The target is a putative quinol monooxygenase from Chloracidobacterium.

Target sequence: MTPDGPVAIMVRLTARPGCEEKVLGAVSALIEPIRQHPHCLYYDFHVRADDPACFVSYEVWTSLENFRTHLASPFIAALQESARELLEYPLAYDILYSVKPARAGETVPFAEGTQLS

Starting minibinder sequence: MSTEEMIEILEDLLSELKKLKKKYKDDKDVSKQVDNFIKIVKMMLDYFKSGEGQDPALDADAPIVIAGIAAFIFIYANSN

Predicted starting complex, target first:
Amino acid sequence: MTPDGPVAIMVRLTARPGCEEKVLGAVSALIEPIRQHPHCLYYDFHVRADDPACFVSYEVWTSLENFRTHLASPFIAALQESARELLEYPLAYDILYSVKPARAGETVPFAEGTQLS
Amino acid sequence: MSTEEMIEILEDLLSELKKLKKKYKDDKDVSKQVDNFIKIVKMMLDYFKSGEGQDPALDADAPIVIAGIAAFIFIYANSN
Repeated sequence: MTPDGPVAIMVRLTARPGCEEKVLGAVSALIEPIRQHPHCLYYDFHVRADDPACFVSYEVWTSLENFRTHLASPFIAALQESARELLEYPLAYDILYSVKPARAGETVPFAEGTQLS
Repeated sequence: MSTEEMIEILEDLLSELKKLKKKYKDDKDVSKQVDNFIKIVKMMLDYFKSGEGQDPALDADAPIVIAGIAAFIFIYANSN
């Protein structure tokens, strides 16, 4: 199910033991360049208060398709593959839509087989 | 940023990565990462030099990847 319009993404990274500073440095360097991506509406990364190895982003992209195109870019895919040695687990993310009504008075129940685009 | 400016930046990154490869030739983990970044920069150079029209997704992502590689270079050029 893929609603049309902006999508929120939460990315979770867990650094391998001893790689926490490298992951922090890498995510810090990428924040402003990603904020300038024409389809990125919001982007920030956080470190968990109770676990300095765990980093969590909150991002908003113009559409799920535009987010997926960004991730599938050979340049981004290659960068992500290079970074895997720093991470305890493969990169994980959640795709999120607001529970508030759509602009046209529609509710947003993502029932199976329902297309909102 | 023009295609010509992008190519110049990428060739500068490639030059710096080759210096790091020499500096860290005996560190297998760093040397492997340097090789991975060299491959990425060469792929990006091939794209920008090809003259095969533009792909907006690749154009939007190139500065992001450049920033990631530059951060790695800065850290390891000033380490040890």

All structures and outcomes here are computed predictions, and none has been tested by experiment.

## Mutant 1: Q33L+Y76E

In the binder's second helix, Gln33 lies against target Ser82 and hydrogen-bonds to its backbone. In the third helix, Tyr76 hydrogen-bonds to target Lys22. With Q33L+Y76E, the design is predicted to be a better binder than the starting one, and it becomes the parent sequence.

Leu33 gives up the hydrogen bond but spreads across target Ser82, Glu85 and Leu86, while Glu76 forms a salt bridge with Lys22. Binder Asn36 also reaches target Ser82, and binder Ile75 meets target Lys22 and Gly25. Both added nonpolar contact and charge pairing could help, and this mutant cannot separate them.

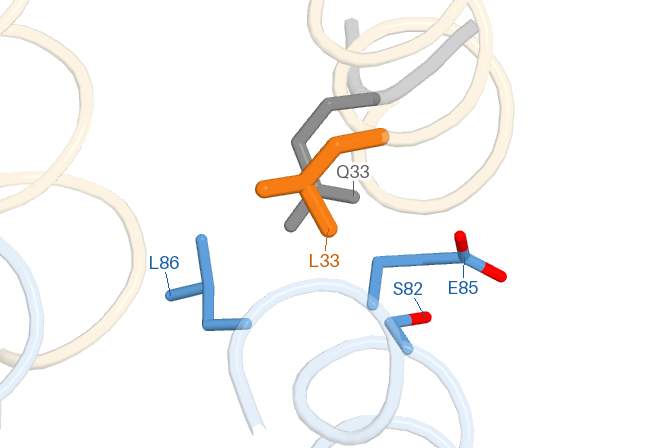
Q33L beside target Ser82, Glu85 and Leu86, with the old side chain in gray, the new one in orange and target residues in blue. In every panel, a dashed line is a polar contact in that particular model; the discussion ignores those that don't recur across predictions.

## Mutant 2: D61S+A62M

Both positions lie in the binder's third helix. Asp61 hydrogen-bonds to target His70 and Ser73 and touches Ile76, while Ala62 rests against target Phe75. Predicted binding after D61S+A62M is worse than that of the parent sequence, which stays in place.

Ser61 keeps the bond to Ser73 but loses His70, and Met62 still contacts Phe75. A short, neutral serine probably cannot replace a carboxylate that accepts several hydrogen bonds, although the bulkier methionine may also contribute.

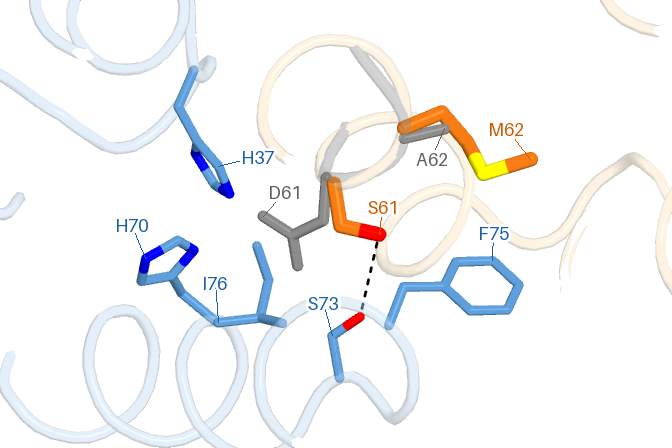
D61S+A62M with target His37, His70, Ser73, Phe75 and Ile76.

## Mutant 3: L33V

Binder Leu33 spans target Ser82, Glu85 and Leu86. For engagement of the target, the modelled outcome of L33V is a loss, so leucine stays.

Val33 touches only Glu85, and binder Asn36 comes away from Ser82. Valine is nonpolar too, but it is shorter and branches next to the backbone. Reach therefore seems to matter here as well as hydrophobicity.

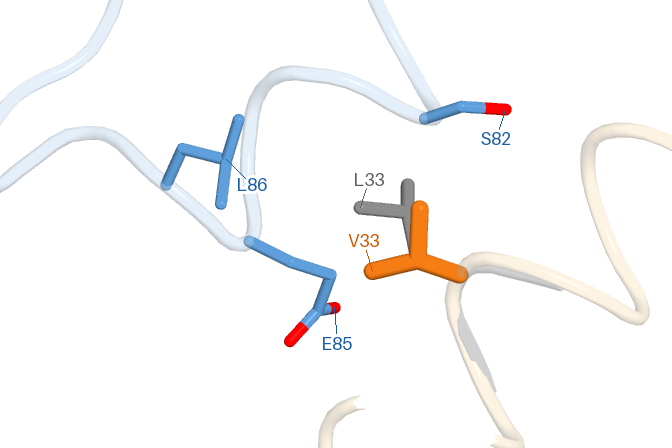
L33V with target Ser82, Glu85 and Leu86.

## Mutant 4: P63Q

Pro63, in the binder's third helix, only grazes target Pro33. Computed against the parent sequence, P63Q is positive for binding and is carried forward.

Gln63 makes no lasting contact with the target, and binder Ala60 loses touch with target Pro38, so the contacts do not explain the gain. Proline lacks the amide hydrogen used in helical hydrogen bonding, and replacing it may steady the helix that presents the neighboring interface residues.

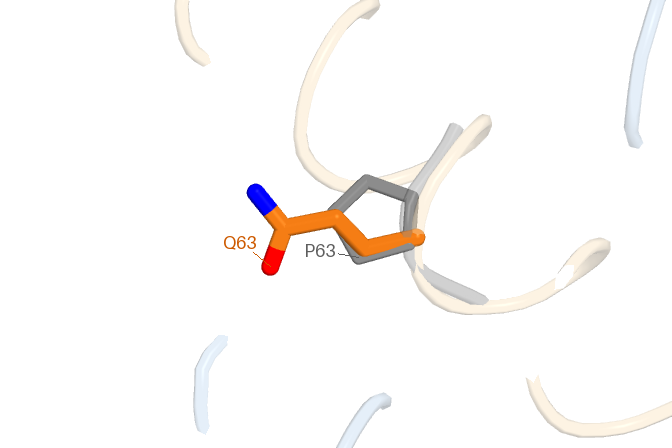
P63Q, with no target residue near enough to be drawn.

## Mutant 5: Q54G+V65A

Gln54 sits in a binder loop without a persistent target contact, whereas Val65 in the third helix meets target Phe75, Ile76 and Leu79. When Q54G+V65A is introduced, the complex is predicted to be about as tight as before, and the parent sequence is retained.

Gly54 also stays clear of the target, and Ala65 only brushes Phe75 and Leu79. Full coverage of this hydrophobic patch by position 65 appears dispensable, at least alongside the loop substitution.

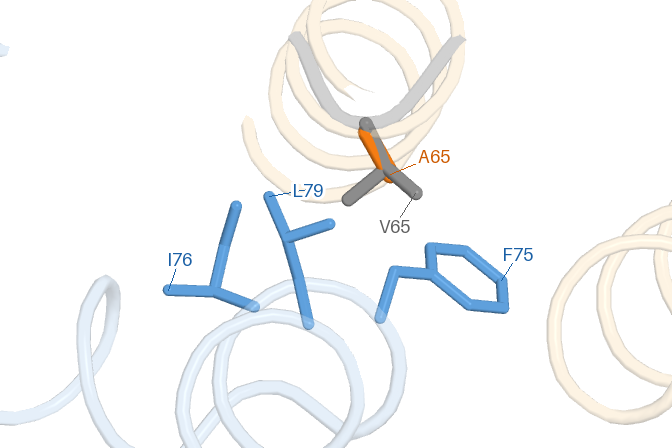
V65A with target Phe75, Ile76 and Leu79.

## Mutant 6: V65D+E76M

Binder Val65 faces the same hydrophobic patch, and binder Glu76 pairs with target Lys22. V65D+E76M is expected to make a far poorer binder than the parent sequence and is dropped.

Asp65 lies against target Phe75 and Leu79, where a carboxylate would shed water without finding a polar partner. Met76 has no charge and scarcely reaches Lys22. Binder Leu33 also loses target Leu86, and binder Asn36 loses target Ser82. Either the misplaced charge or the missing salt bridge could account for the drop.

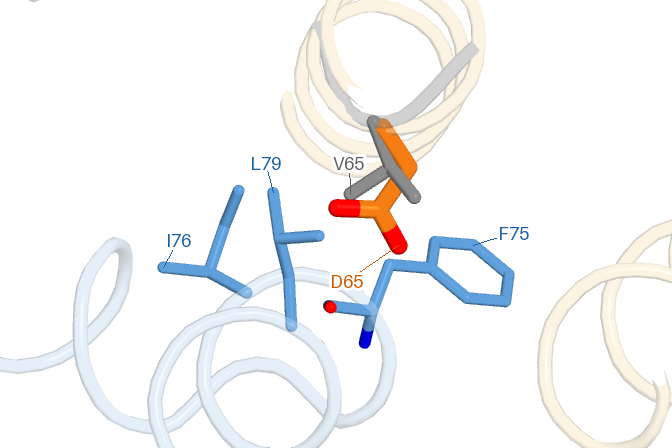
V65D with target Phe75, Ile76 and Leu79.

## Mutant 7: N36S+A60K

Asn36 in the binder's second helix touches target Ser82, and Ala60 in the third touches target His37. Modelled binding after N36S+A60K is on par with that of the parent sequence, so neither substitution is kept.

Ser36 hydrogen-bonds to Ser82. Lys60 hydrogen-bonds to target Gln36 and lies along His37 and Pro38, while binder Ala67 loses target Pro33. The new hydrogen bonds may add little because they replace similar bonds to water.

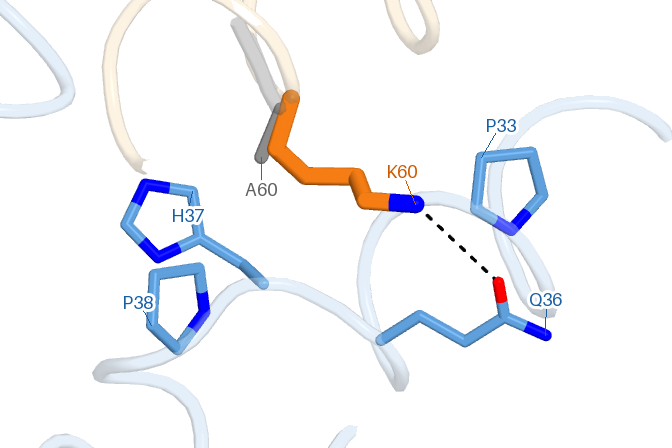
A60K with target Pro33, Gln36, His37 and Pro38.

## Mutant 8: N36D

Here binder Asn36, next to target Ser82, changes alone. The predicted outcome of N36D for target engagement is essentially no change, and asparagine remains.

Asp36 has nearly the same shape and keeps the Ser82 contact. Binder Lys32 loses its salt bridge to target Glu85, and binder Leu33 also leaves that residue. The contacts with Glu85 thus seem to carry little weight, or the new charge compensates for them.

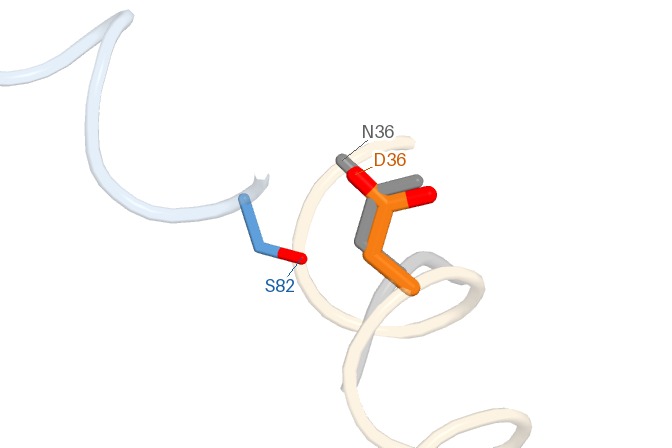
N36D with target Ser82.

## Mutant 9: P56H

Pro56, early in the binder's third helix, makes only glancing contact with target Pro38. In the computed comparison with the parent sequence, P56H is flat for binding and is not adopted.

His56 settles against Pro38, while binder Leu33 loses target Glu85. This contact with a target loop is probably too peripheral to matter. Proline is also well tolerated near the start of a helix, so removing it may offer less here than at position 63.

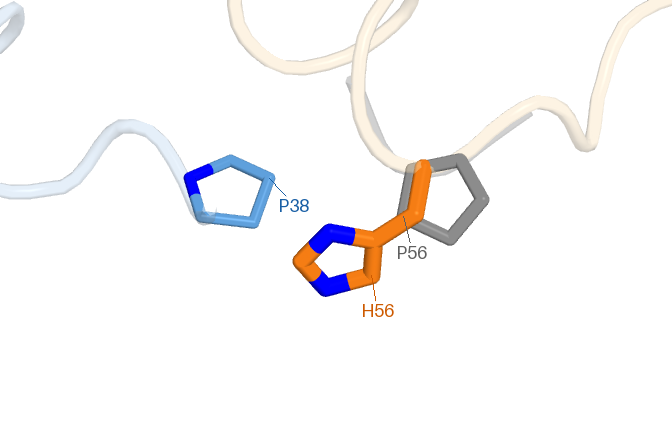
P56H with target Pro38.

## Mutant 10: Y47V+D61Q

Tyr47 in the binder's second helix leans on target Phe75. Binder Asp61 now hydrogen-bonds to target His37, His70 and Ser73. When Y47V+D61Q is introduced, the modelled complex is much weaker, and the parent sequence stands.

Val47 still touches Phe75 but has no ring to offer. Gln61 keeps the Ser73 bond and loses both histidines. Binder Phe72 gains target Ala83 and Leu86, while binder Leu33 loses Glu85 and Leu86. As with serine, a neutral residue at 61 fails to reproduce the aspartate's network, a plausible cause that cannot be separated from Y47V.

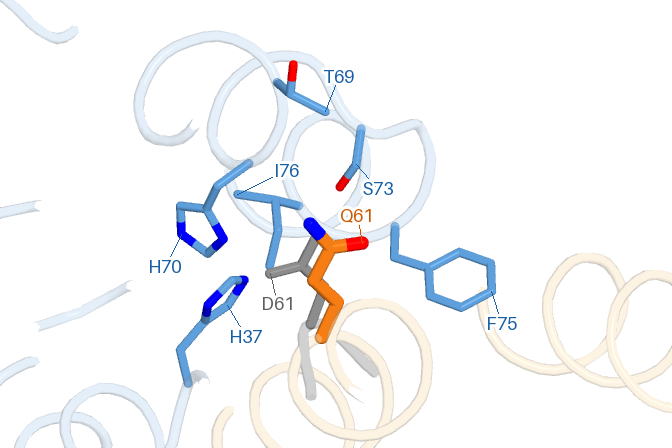
D61Q with target His37, Thr69, His70, Ser73, Phe75 and Ile76.

## Mutant 11: L58F

Leu58, in the binder's third helix, sits against target Pro74 and Phe75. L58F gives a predicted poorer binder than the parent sequence, so leucine is retained.

Phe58 touches the same residues, but binder Asp61 loses its hydrogen bond to target Ser73. The larger, rigid ring may disturb the neighboring polar network without reaching any new partner.

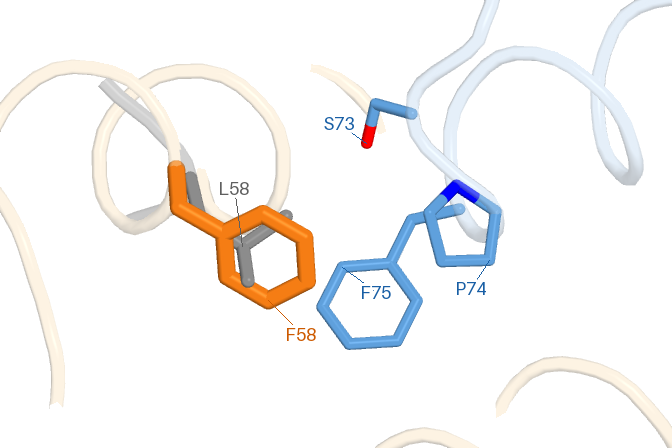
L58F with target Ser73, Pro74 and Phe75.

## Mutant 12: N36D+I64S

Binder Asn36 contacts target Ser82, and Ile64 in the binder's third helix contacts target Pro33, Ile34 and Ile76. Binding after N36D+I64S is predicted to match that of the parent sequence, which continues unchanged.

Asp36 stays by Ser82, and Ser64 meets target Leu30, Pro33 and Ile34. Binder Ala57 gains target His37 and Pro38, and binder Ala67 gains target Ala29, but Asp61 loses its bond to His37. The helix may resettle around the smaller side chain, balancing losses with gains.

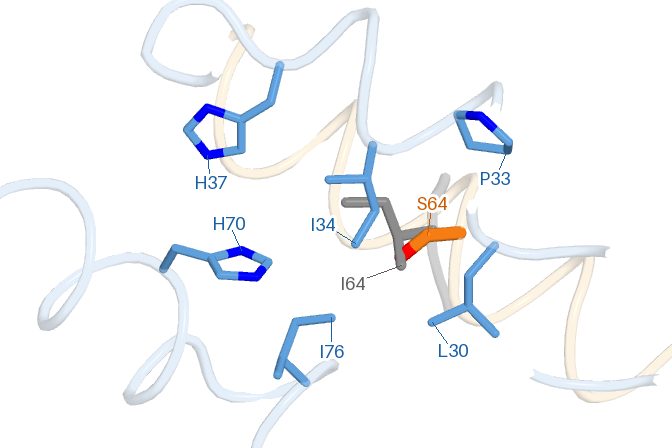
I64S with target Leu30, Pro33, Ile34, His37, His70 and Ile76.

## Mutant 13: V65L

Binder Val65 touches target Phe75, Ile76 and Leu79. For engagement of the target, the computed outcome of V65L is no appreciable change, and valine stays.

Leu65 trades Ile76 for target Ala78. Binder Phe72 gains target Ala26 and Leu79, while binder Leu33 loses target Ser82 and Glu85. Taken with the alanine and aspartate mutants, this suggests that position 65 accepts nonpolar side chains of different sizes but may not accept a negative charge.

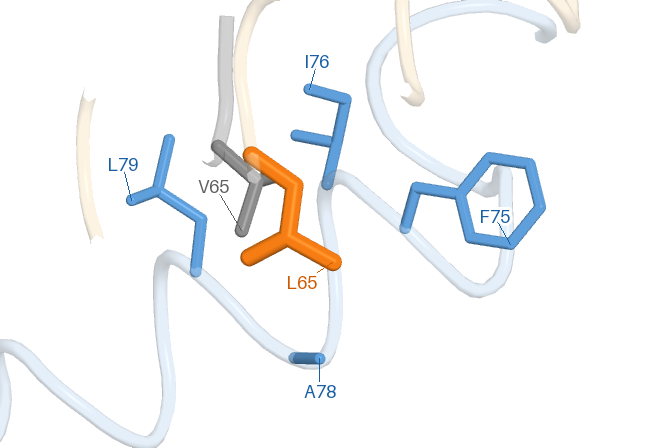
V65L with target Phe75, Ile76, Ala78 and Leu79.

## Mutant 14: Y47F

Binder Tyr47 rests against target Phe75. Computed against the parent sequence, Y47F leaves binding level and is not carried forward.

Phe47 preserves the contact, and binder Phe48 joins it at Phe75. The substitution removes only a hydroxyl group, which appears to contribute little to this aromatic contact.

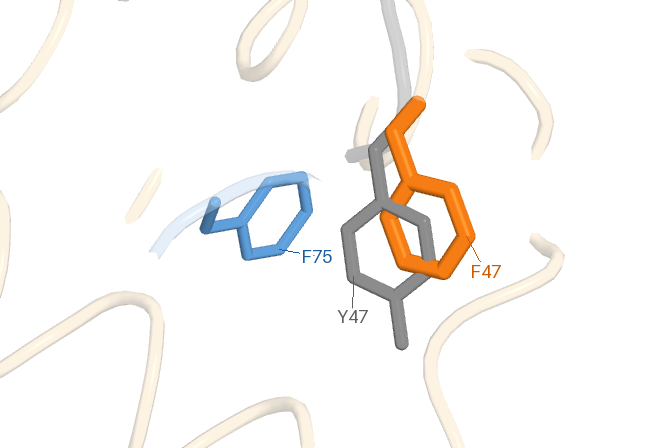
Y47F with target Phe75.

## Mutant 15: A57S

Ala57, in the binder's third helix, skims the target loop containing His37, Pro38 and His39. When A57S is introduced, the predicted complex is about equally tight, so alanine is kept.

Ser57 sits just as loosely against the loop. Its hydroxyl makes no hydrogen bond to the target, which probably explains the lack of effect.

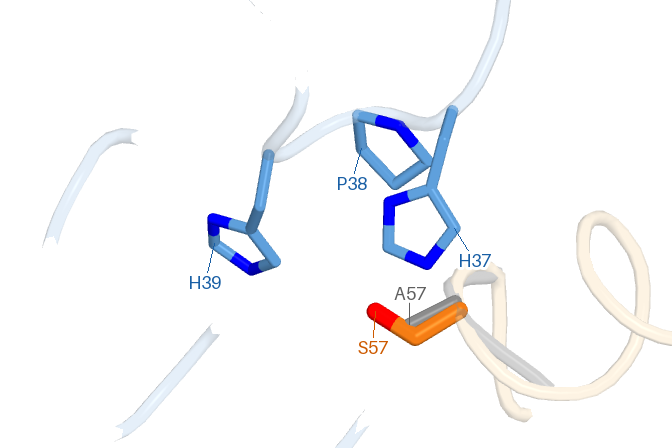
A57S with target His37, Pro38 and His39.

## Mutant 16: I64L+E76R

Binder Ile64 contacts target Pro33, Ile34 and Ile76, and binder Glu76 forms the salt bridge with target Lys22. I64L+E76R is predicted to yield a much poorer binder than the parent sequence and is discarded.

Leu64 keeps the same partners, but Arg76 places a positive charge close to Lys22. Binder Ile75 loses Lys22, and binder Leu33 loses target Glu85 and Leu86. Repulsion is the likelier cause, given that position 64 tolerates even serine, although neither substitution is tested alone.

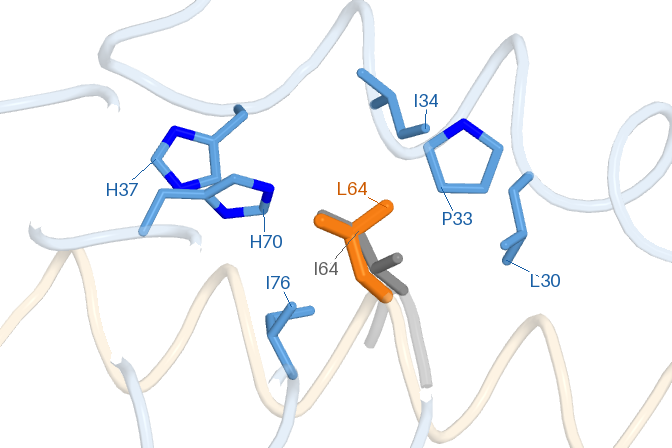
I64L with target Leu30, Pro33, Ile34, His37, His70 and Ile76.

## Mutant 17: G68V

Gly68, in the binder's third helix, has only marginal contact with target Leu30. Predicted binding after G68V is better than that of the parent sequence, and this mutant takes its place.

Val68 reaches target Ala26, Leu30 and Leu79, and binder Ala67 gains target Ala29. A few contacts lapse, including that of binder Val65 with target Ile76. Valine probably fills a hydrophobic space between target helices that glycine leaves empty, and it may also stiffen the binder's helix.

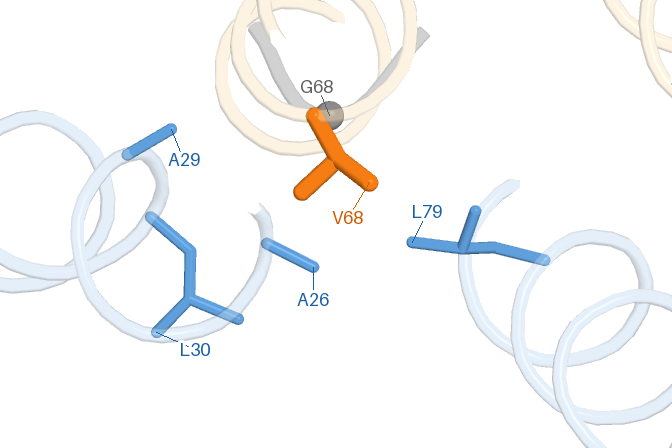
G68V with target Ala26, Ala29, Leu30 and Leu79.

## Mutant 18: V30I+I75L

Val30 in the binder's second helix only just reaches target Lys22, while Ile75 in the third lies against target Glu21 and Lys22. The modelled outcome of V30I+I75L for target engagement is no real change, and the parent sequence is retained.

Ile30 has no consistent target contact, and Leu75 keeps both partners. These conservative exchanges appear to present much the same surface to the target.

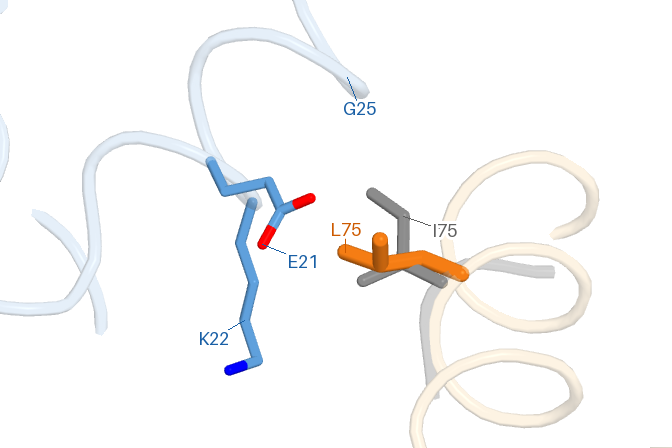
I75L with target Glu21, Lys22 and Gly25.

## The final design

The best design is mutant 17, which carries Q33L+P63Q+G68V+Y76E. It is predicted to bind far better than the starting design, with a confidently modelled interface.

Final sequence: MSTEEMIEILEDLLSELKKLKKKYKDDKDVSKLVDNFIKIVKMMLDYFKSGEGQDPALDADAQIVIAVIAAFIFIEANSN

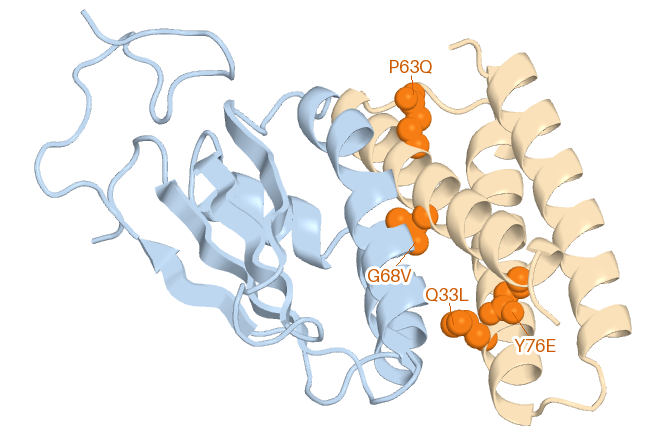
The whole final complex, with the target in pale blue, the binder in pale orange and side chains that differ from the start as orange spheres.

The predictions favor a largely nonpolar face built from the binder's second and third helices. Binder Met43, Met44, Tyr47, Leu58, Ala62 and Val65 surround target Phe75. Either tyrosine or phenylalanine serves at 47, and position 65 allows a range of nonpolar sizes. Position 68 favors valine over glycine against target Ala26, Leu30 and Leu79, while position 33 favors leucine's reach toward target Ser82 and Leu86. Binder Ile64 covers target Pro33 and Ile34 but seems less demanding.

The predictions also favor acidic residues at binder position 61, facing target His37, His70 and Ser73, and at position 76, facing target Lys22, though this evidence comes from paired substitutions. Extra contacts from binder positions 36, 56 and 60 bring no predicted benefit.

They disfavor proline at binder position 63, shortening Leu33 to valine and enlarging Leu58 to phenylalanine. With less certainty about the individual causes, they also argue against a neutral residue at 61, a negative charge at 65 and, at 76, removing or reversing the charge opposite target Lys22.